# Substitutions in a minibinder against an ACT domain-containing protein

Target, an ACT domain-containing protein from Alphaproteobacteria: MTAFLGASPVSNYQIVSCFSVSAAVDPSVMPRVMAVFAQLGFVPDKWYSTIDGLDGDKLIIDIQMGGLNGSQAEHLAQSIRQIVQVDTVLTSEKRPLATLAHD

Starting binder, 78 residues: EPREFALRLPRSGGGSPRRLELLREFLSEFEDFTRRLRRLARGEGDRDRREALREFIRQARDFERDFERLIEEAEREA

The predicted pose of the binder on its target:
Amino acid sequence: MTAFLGASPVSNYQIVSCFSVSAAVDPSVMPRVMAVFAQLGFVPDKWYSTIDGLDGDKLIIDIQMGGLNGSQAEHLAQSIRQIVQVDTVLTSEKRPLATLAHD
Amino acid sequence: EPREFALRLPRSGGGSPRRLELLREFLSEFEDFTRRLRRLARGEGDRDRREALREFIRQARDFERDFERLIEEAEREA
């Protein structure tokens, strides 16, 4: 992929890794997921936590982080899946909006 | 791009003892986590990793303030 000359001083990223974590509503889950990232020196770009589901019994954590390669993203996902209160971790990738704007 | 960490909980039926106790446990867990992060940052020799840990501490403390606000709201609605 050819980079655009004269792009904004804020450089476009290649790939944004997305993690959607579904877990029991337990006070330790968010710190445990954060510790997975913190221990590797990774700071997510976006982190959105909500209680969602029937009767508010499910914690959903949506995490986005650019700059991870596929091996790093898979390692993080597998580490999160080992947390006992975590039910599922769905992963995906997205490209920066600047790329989409050009068709 | 600025980092964005956010927490949303559904509105409670007021100051339910179960909900309020849960919110207080969330706050306690984050206070413990922040203490652990501070210990890790003090022992971290790499400048970039230490700065990353300090950024995580700032975000964790923001969540602590969110939980404190939610607890106060729940107490008023009780």

The binder's strand pairs with the target strand spanning Asp45 to Ile51. Its two helices cover a largely nonpolar target surface running from Val25 to Pro44. All structures and reported effects come from computational prediction, not measurement.

## 1. p.Ala6Glu/p.Arg49Met

This variant is predicted to engage the target far less strongly than the starting binder, the initial working design. Binder Glu6 keeps alanine's backbone pairing with target Trp47 and Ser49. Met49 touches target Gly41 but cannot make arginine's hydrogen bonds to the backbone of target Gln39 and Leu40, a possible cause of the loss.

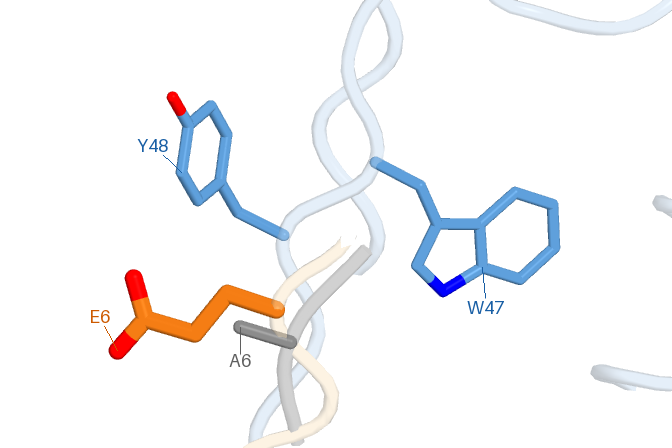
p.Ala6Glu beside target Trp47 and Tyr48, with the old side chain gray, the new one orange and target residues blue. The close-ups each come from a single predicted structure, whose polar contacts are dashed; the text follows the consensus of the predictions, so the two can differ.

## 2. p.Ala41Val/p.Arg49Met

Predicted affinity decreases sharply, and the binder cannot be placed reliably. Binder Ala41, in the first helix, has no stable target contact to lose. Removing Arg49's hydrogen bond donors is again suspect, although the bulkier valine may contribute.

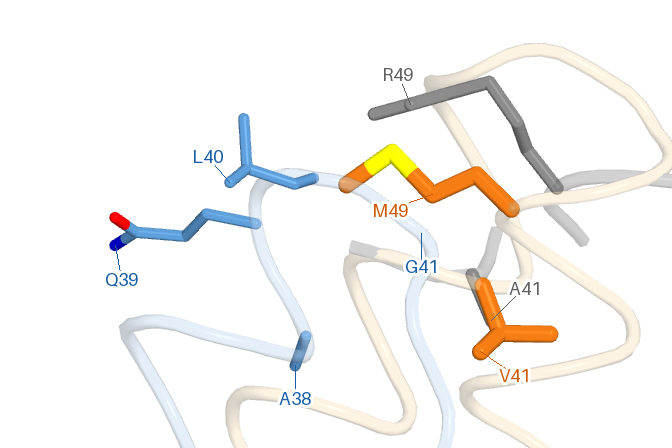
p.Ala41Val/p.Arg49Met overlaid on the earlier pose, near target Ala38 to Gly41.

## 3. p.Ala6Glu

Alone, p.Ala6Glu is binding-neutral in the model and is not retained. Strand pairing, which uses backbone atoms, persists, as does contact with target Tyr48. By inference, the loss in round 1 stems mainly from p.Arg49Met.

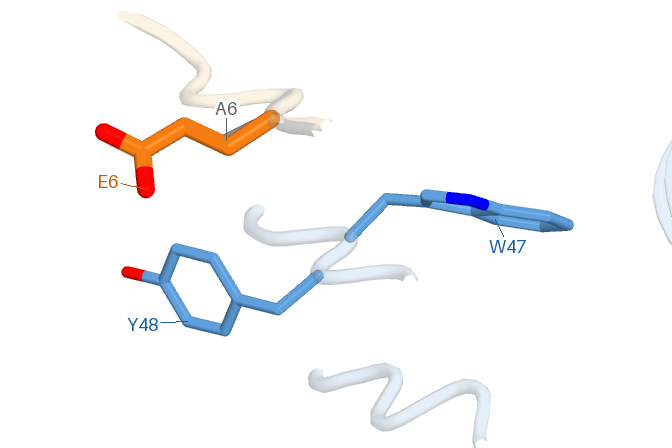
p.Ala6Glu beside target Trp47 and Tyr48.

## 4. p.Glu29Asp

p.Glu29Asp, in the binder's first helix, strongly disfavors predicted binding. Glutamate lies against target Pro27 and Ser28; aspartate keeps the proline contact but trades packing against Ser28 for a hydrogen bond to its backbone. The charge is unchanged, suggesting that side-chain reach matters.

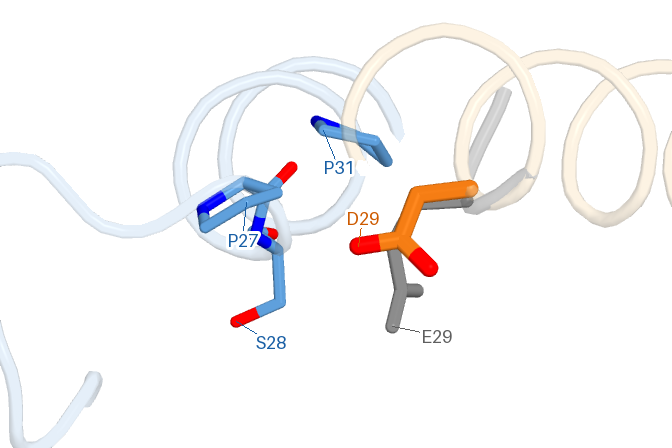
p.Glu29Asp near target Pro27, Ser28 and Pro31.

## 5. p.Leu22Gln/p.Phe26Gly

The variant is expected to engage the target much less strongly, and its placement is uncertain. Both original binder residues cover target Val25 and Pro27, with Phe26 also reaching Asp26 and Met30. Polar glutamine and helix-weakening glycine probably dismantle this nonpolar contact, though their effects cannot be separated.

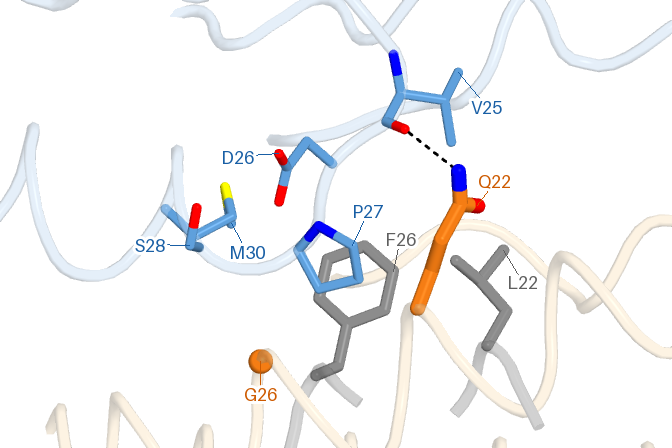
p.Leu22Gln/p.Phe26Gly near target Val25, Pro27 and Met30.

## 6. p.Glu1Arg

Predicted affinity is maintained, and the working design stands. Neither residue at the binder's N terminus contacts the target consistently, which probably explains why reversing the charge matters little.

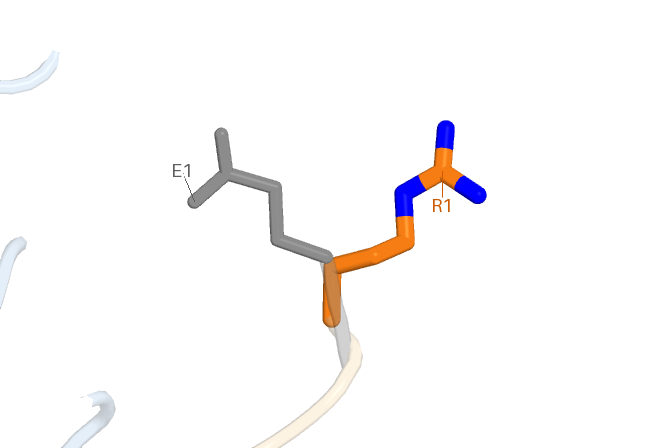
p.Glu1Arg, with no target residue close enough to be drawn.

## 7. p.Ala52Trp

p.Ala52Trp is a large predicted loss for binding. In the binder's second helix, alanine sits against target Gly41. Tryptophan also reaches Ala38, but the binder shifts, losing its contacts with target Ile51 through Arg8 and Pro10, and its Arg49 bond to target Gln39. The indole appears too large for this space.

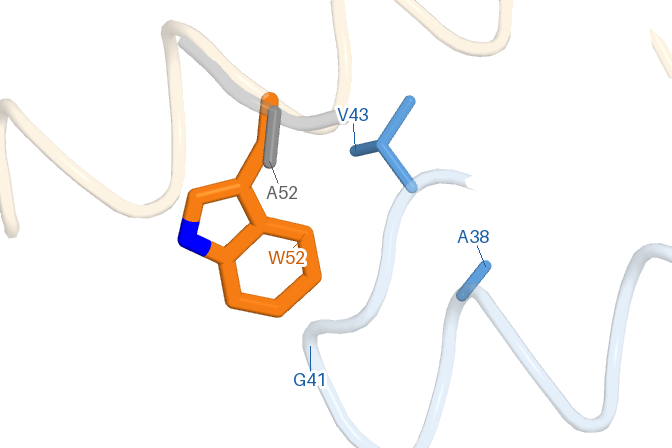
p.Ala52Trp near target Ala38, Gly41 and Val43.

## 8. p.Ala6Val/p.Phe63Leu

Together, these substitutions strongly disfavor binding in the model. Binder Val6 preserves strand pairing and adds a hydrogen bond to target Ser49. Leu63, in the second helix, loses phenylalanine's contacts with target Met34 and Trp47. That lost packing is the likelier cause, although neither change is isolated.

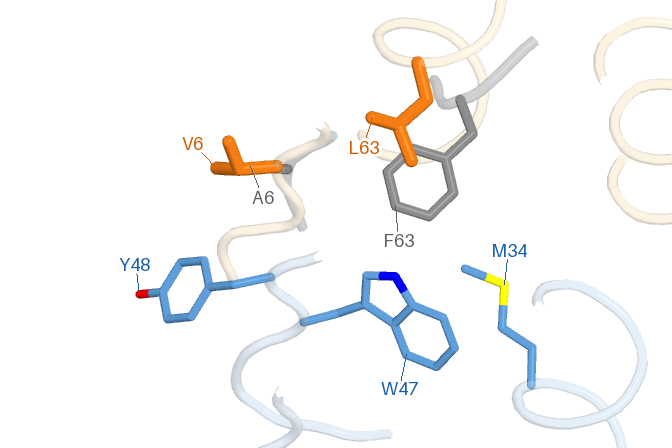
p.Ala6Val/p.Phe63Leu near target Met34, Trp47 and Tyr48.

## 9. p.Leu7Pro/p.Phe56Asn

This variant is predicted to engage far less strongly, with no dependable binding arrangement. Proline replaces a strand leucine that touches target Ser49, and may distort the strand. Asparagine puts a polar group where binder Phe56 covers target Met34, Phe37, Ala38, Val43 and Pro44. Either could be responsible.

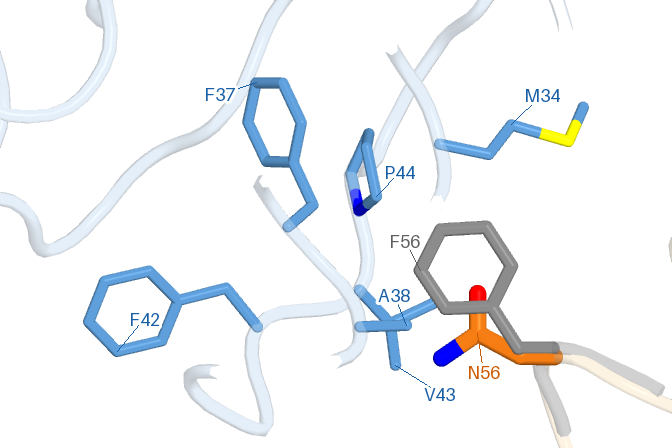
p.Phe56Asn overlaid on the earlier pose, near target Met34, Phe37, Ala38 and Val43.

## 10. p.Leu7Phe

Predicted affinity increases, and this variant becomes the working design. Leucine touches target Ser49, whereas phenylalanine also reaches Met30 and Ile51. The ring plausibly fills nonpolar space between the target's helix and strand, outweighing a lost backbone hydrogen bond between binder Arg8 and target Ile51.

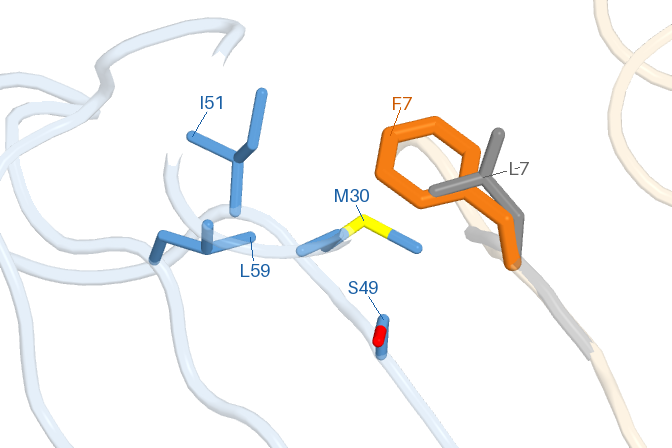
p.Leu7Phe among target Met30, Ser49, Ile51 and Leu59.

## 11. p.Arg3Glu/p.Glu29Phe

The pair is a large predicted loss for binding and yields no trustworthy pose. Binder Arg3 lies against target Val43 and Asp45 and hydrogen-bonds to the Pro44 backbone; glutamate could be repelled by Asp45. Phenylalanine may also fit poorly where binder Glu29 meets target Pro27 and Ser28. Their contributions remain unresolved.

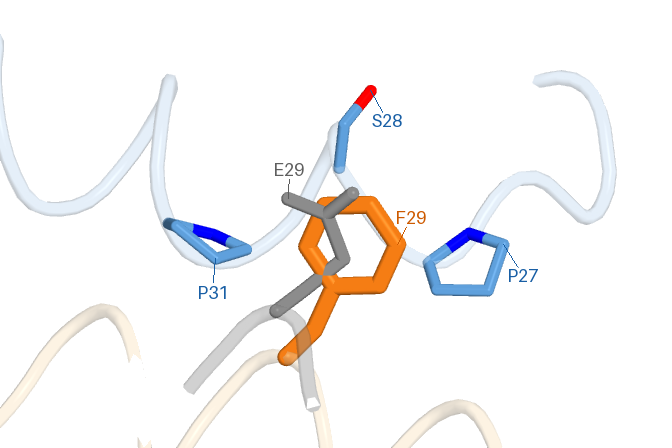
p.Glu29Phe near target Pro27, Ser28 and Pro31.

## 12. p.Phe26Met/p.Phe33Leu

These substitutions in the binder's first helix favor predicted binding, and both join Phe7 in the working design. Met26 keeps target Pro27 but releases Val25 and Met30, while Leu33 keeps Pro31 and Met34 but releases Ala35. Binder Ala6 gains a hydrogen bond to target Ser49. The reduced packing does not explain the gain, and neither substitution can be credited alone.

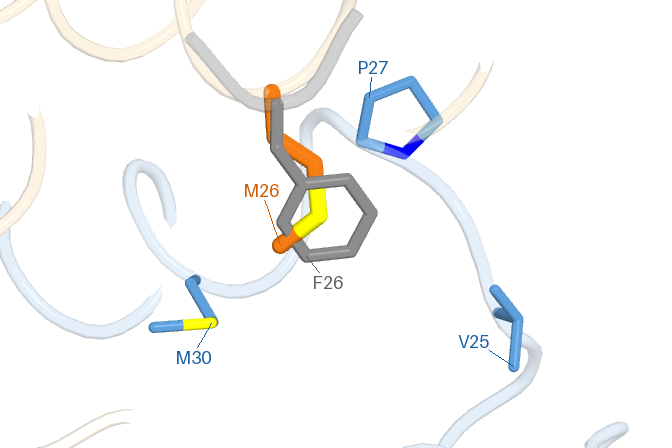
p.Phe26Met near target Val25, Pro27 and Met30.

## 13. p.Phe56Leu

The variant is predicted to engage about as strongly as the working design, which is kept. Binder Leu56 retains target Phe37, Ala38 and Val43 but gives up Met34, Phe42 and Pro44. New contacts from binder Phe5 to target Asp45 and Lys46 may compensate.

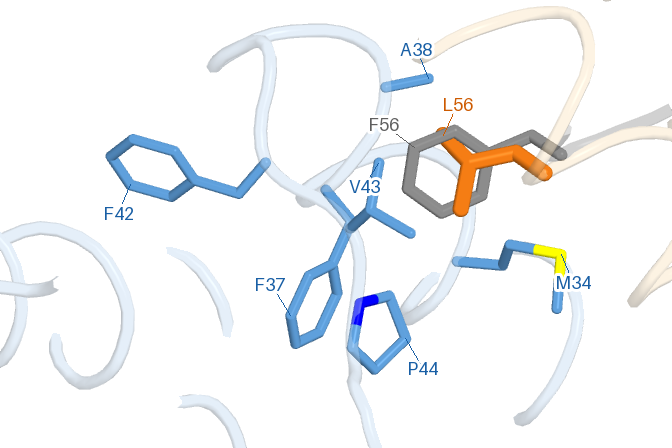
p.Phe56Leu near target Met34, Phe37, Ala38 and Val43.

## 14. p.Met26Tyr

Predicted affinity decreases greatly. Binder Tyr26 adds target Met30 to methionine's Pro27 contact, while binder Phe63 loses Met30. Since earlier designs accommodate phenylalanine here, the hydroxyl may be unwelcome in nonpolar surroundings, or a ring may suit the revised interface poorly.

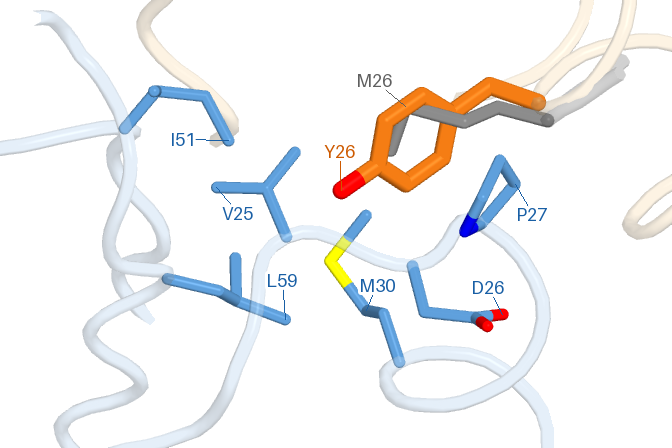
p.Met26Tyr near target Val25, Pro27, Met30 and Ile51.

## 15. p.Phe56Val

p.Phe56Val is computed to be binding-neutral and is not adopted. Valine still touches target Met34, Ala38 and Val43, though no longer Phe37, Phe42 or Pro44. As with leucine, partial nonpolar coverage seems sufficient at this binder position.

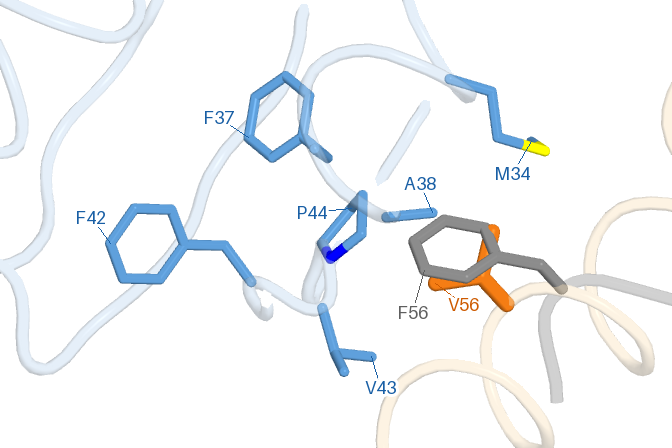
p.Phe56Val near target Met34, Ala38, Val43 and Pro44.

## 16. p.Arg8Asn

p.Arg8Asn, in the binder's strand, has a neutral influence on predicted binding and is not carried forward. Asparagine keeps arginine's backbone bonds to target Ser49 and Thr50, adding a side-chain bond to Thr50 and backbone pairing with Ile51. Such bonds may merely replace bonds to water.

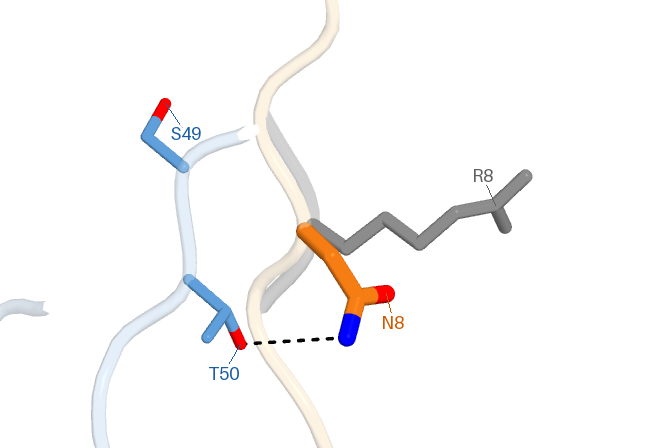
p.Arg8Asn beside target Ser49 and Thr50.

## 17. p.Leu22Val/p.Phe63Trp

This variant is expected to engage much less strongly than the working design. Binder Val22 loses leucine's contact with target Val25 and only grazes Pro27. Trp63 touches target Met30, Met34 and Trp47, just as phenylalanine does. The shortened residue 22 is a plausible cause, but crowding by tryptophan cannot be excluded.

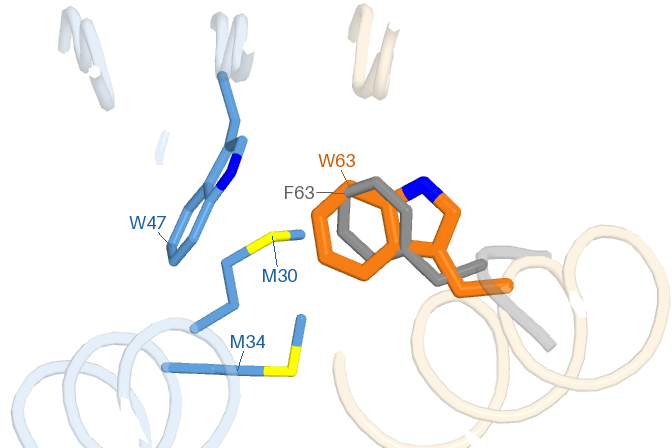
p.Phe63Trp near target Met30, Met34 and Trp47.

## 18. p.Phe63Ile

Predicted affinity decreases, though less steeply than in the previous round. Binder Ile63 keeps target Met30 and Trp47 but loses Met34. A flat phenyl ring probably spans this patch better than a branched aliphatic chain, consistent with leucine's lost contacts in round 8.

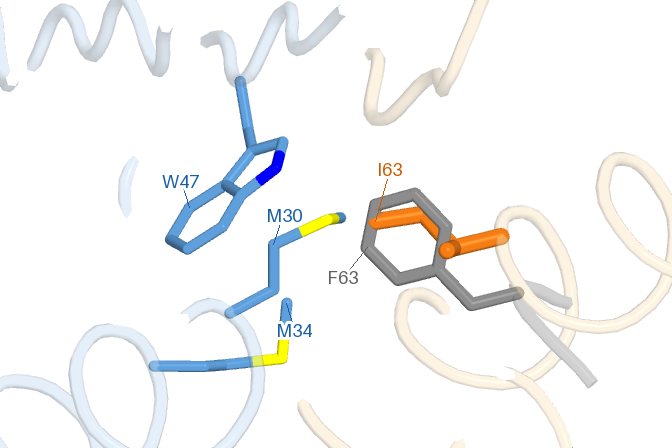
p.Phe63Ile near target Met30, Met34 and Trp47.

## Final design and target preferences

The best design carries p.Leu7Phe/p.Phe26Met/p.Phe33Leu and is predicted to bind more strongly than the starting binder, with a confidently modelled interface.

Final binder: EPREFAFRLPRSGGGSPRRLELLREMLSEFEDLTRRLRRLARGEGDRDRREALREFIRQARDFERDFERLIEEAEREA

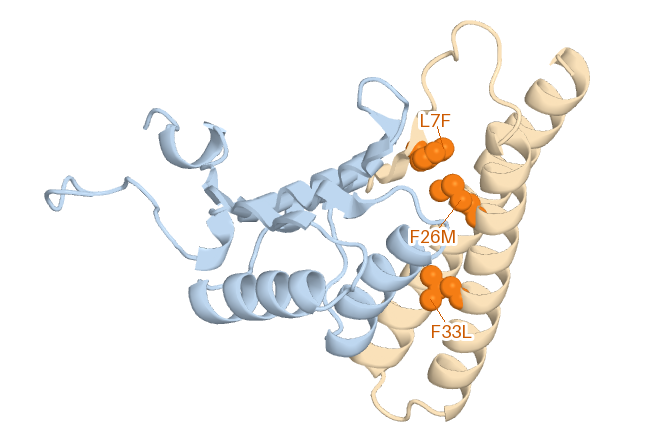
The final complex, with the target pale blue, the binder pale orange and side chains that differ from the start as orange spheres.

The predictions favor a binder strand, residues 4 to 8, paired with the target's strand and backed by nonpolar side chains. Binder Phe5, Phe7, Phe30 and Phe63 collectively cover target Met30, Met34 and Trp47, with direct support for phenylalanine at 7 and 63. Leu22 and the Met26/Leu33 combination suit the target surface from Val25 to Met34. Binder position 56 accepts phenylalanine, leucine or valine, and positions 1, 6 and 8 tolerate the single changes tried.

At the edges, the predictions favor binder Glu29 against target Pro27 and Ser28. Less directly, they support Arg3 and Arg49, which donate hydrogen bonds to the target backbone. They argue against a bulky residue at binder position 52, aspartate at 29, tyrosine at 26 and isoleucine at 63. Combined substitutions also caution against proline in the strand and against glycine or polar residues over the target's nonpolar patches.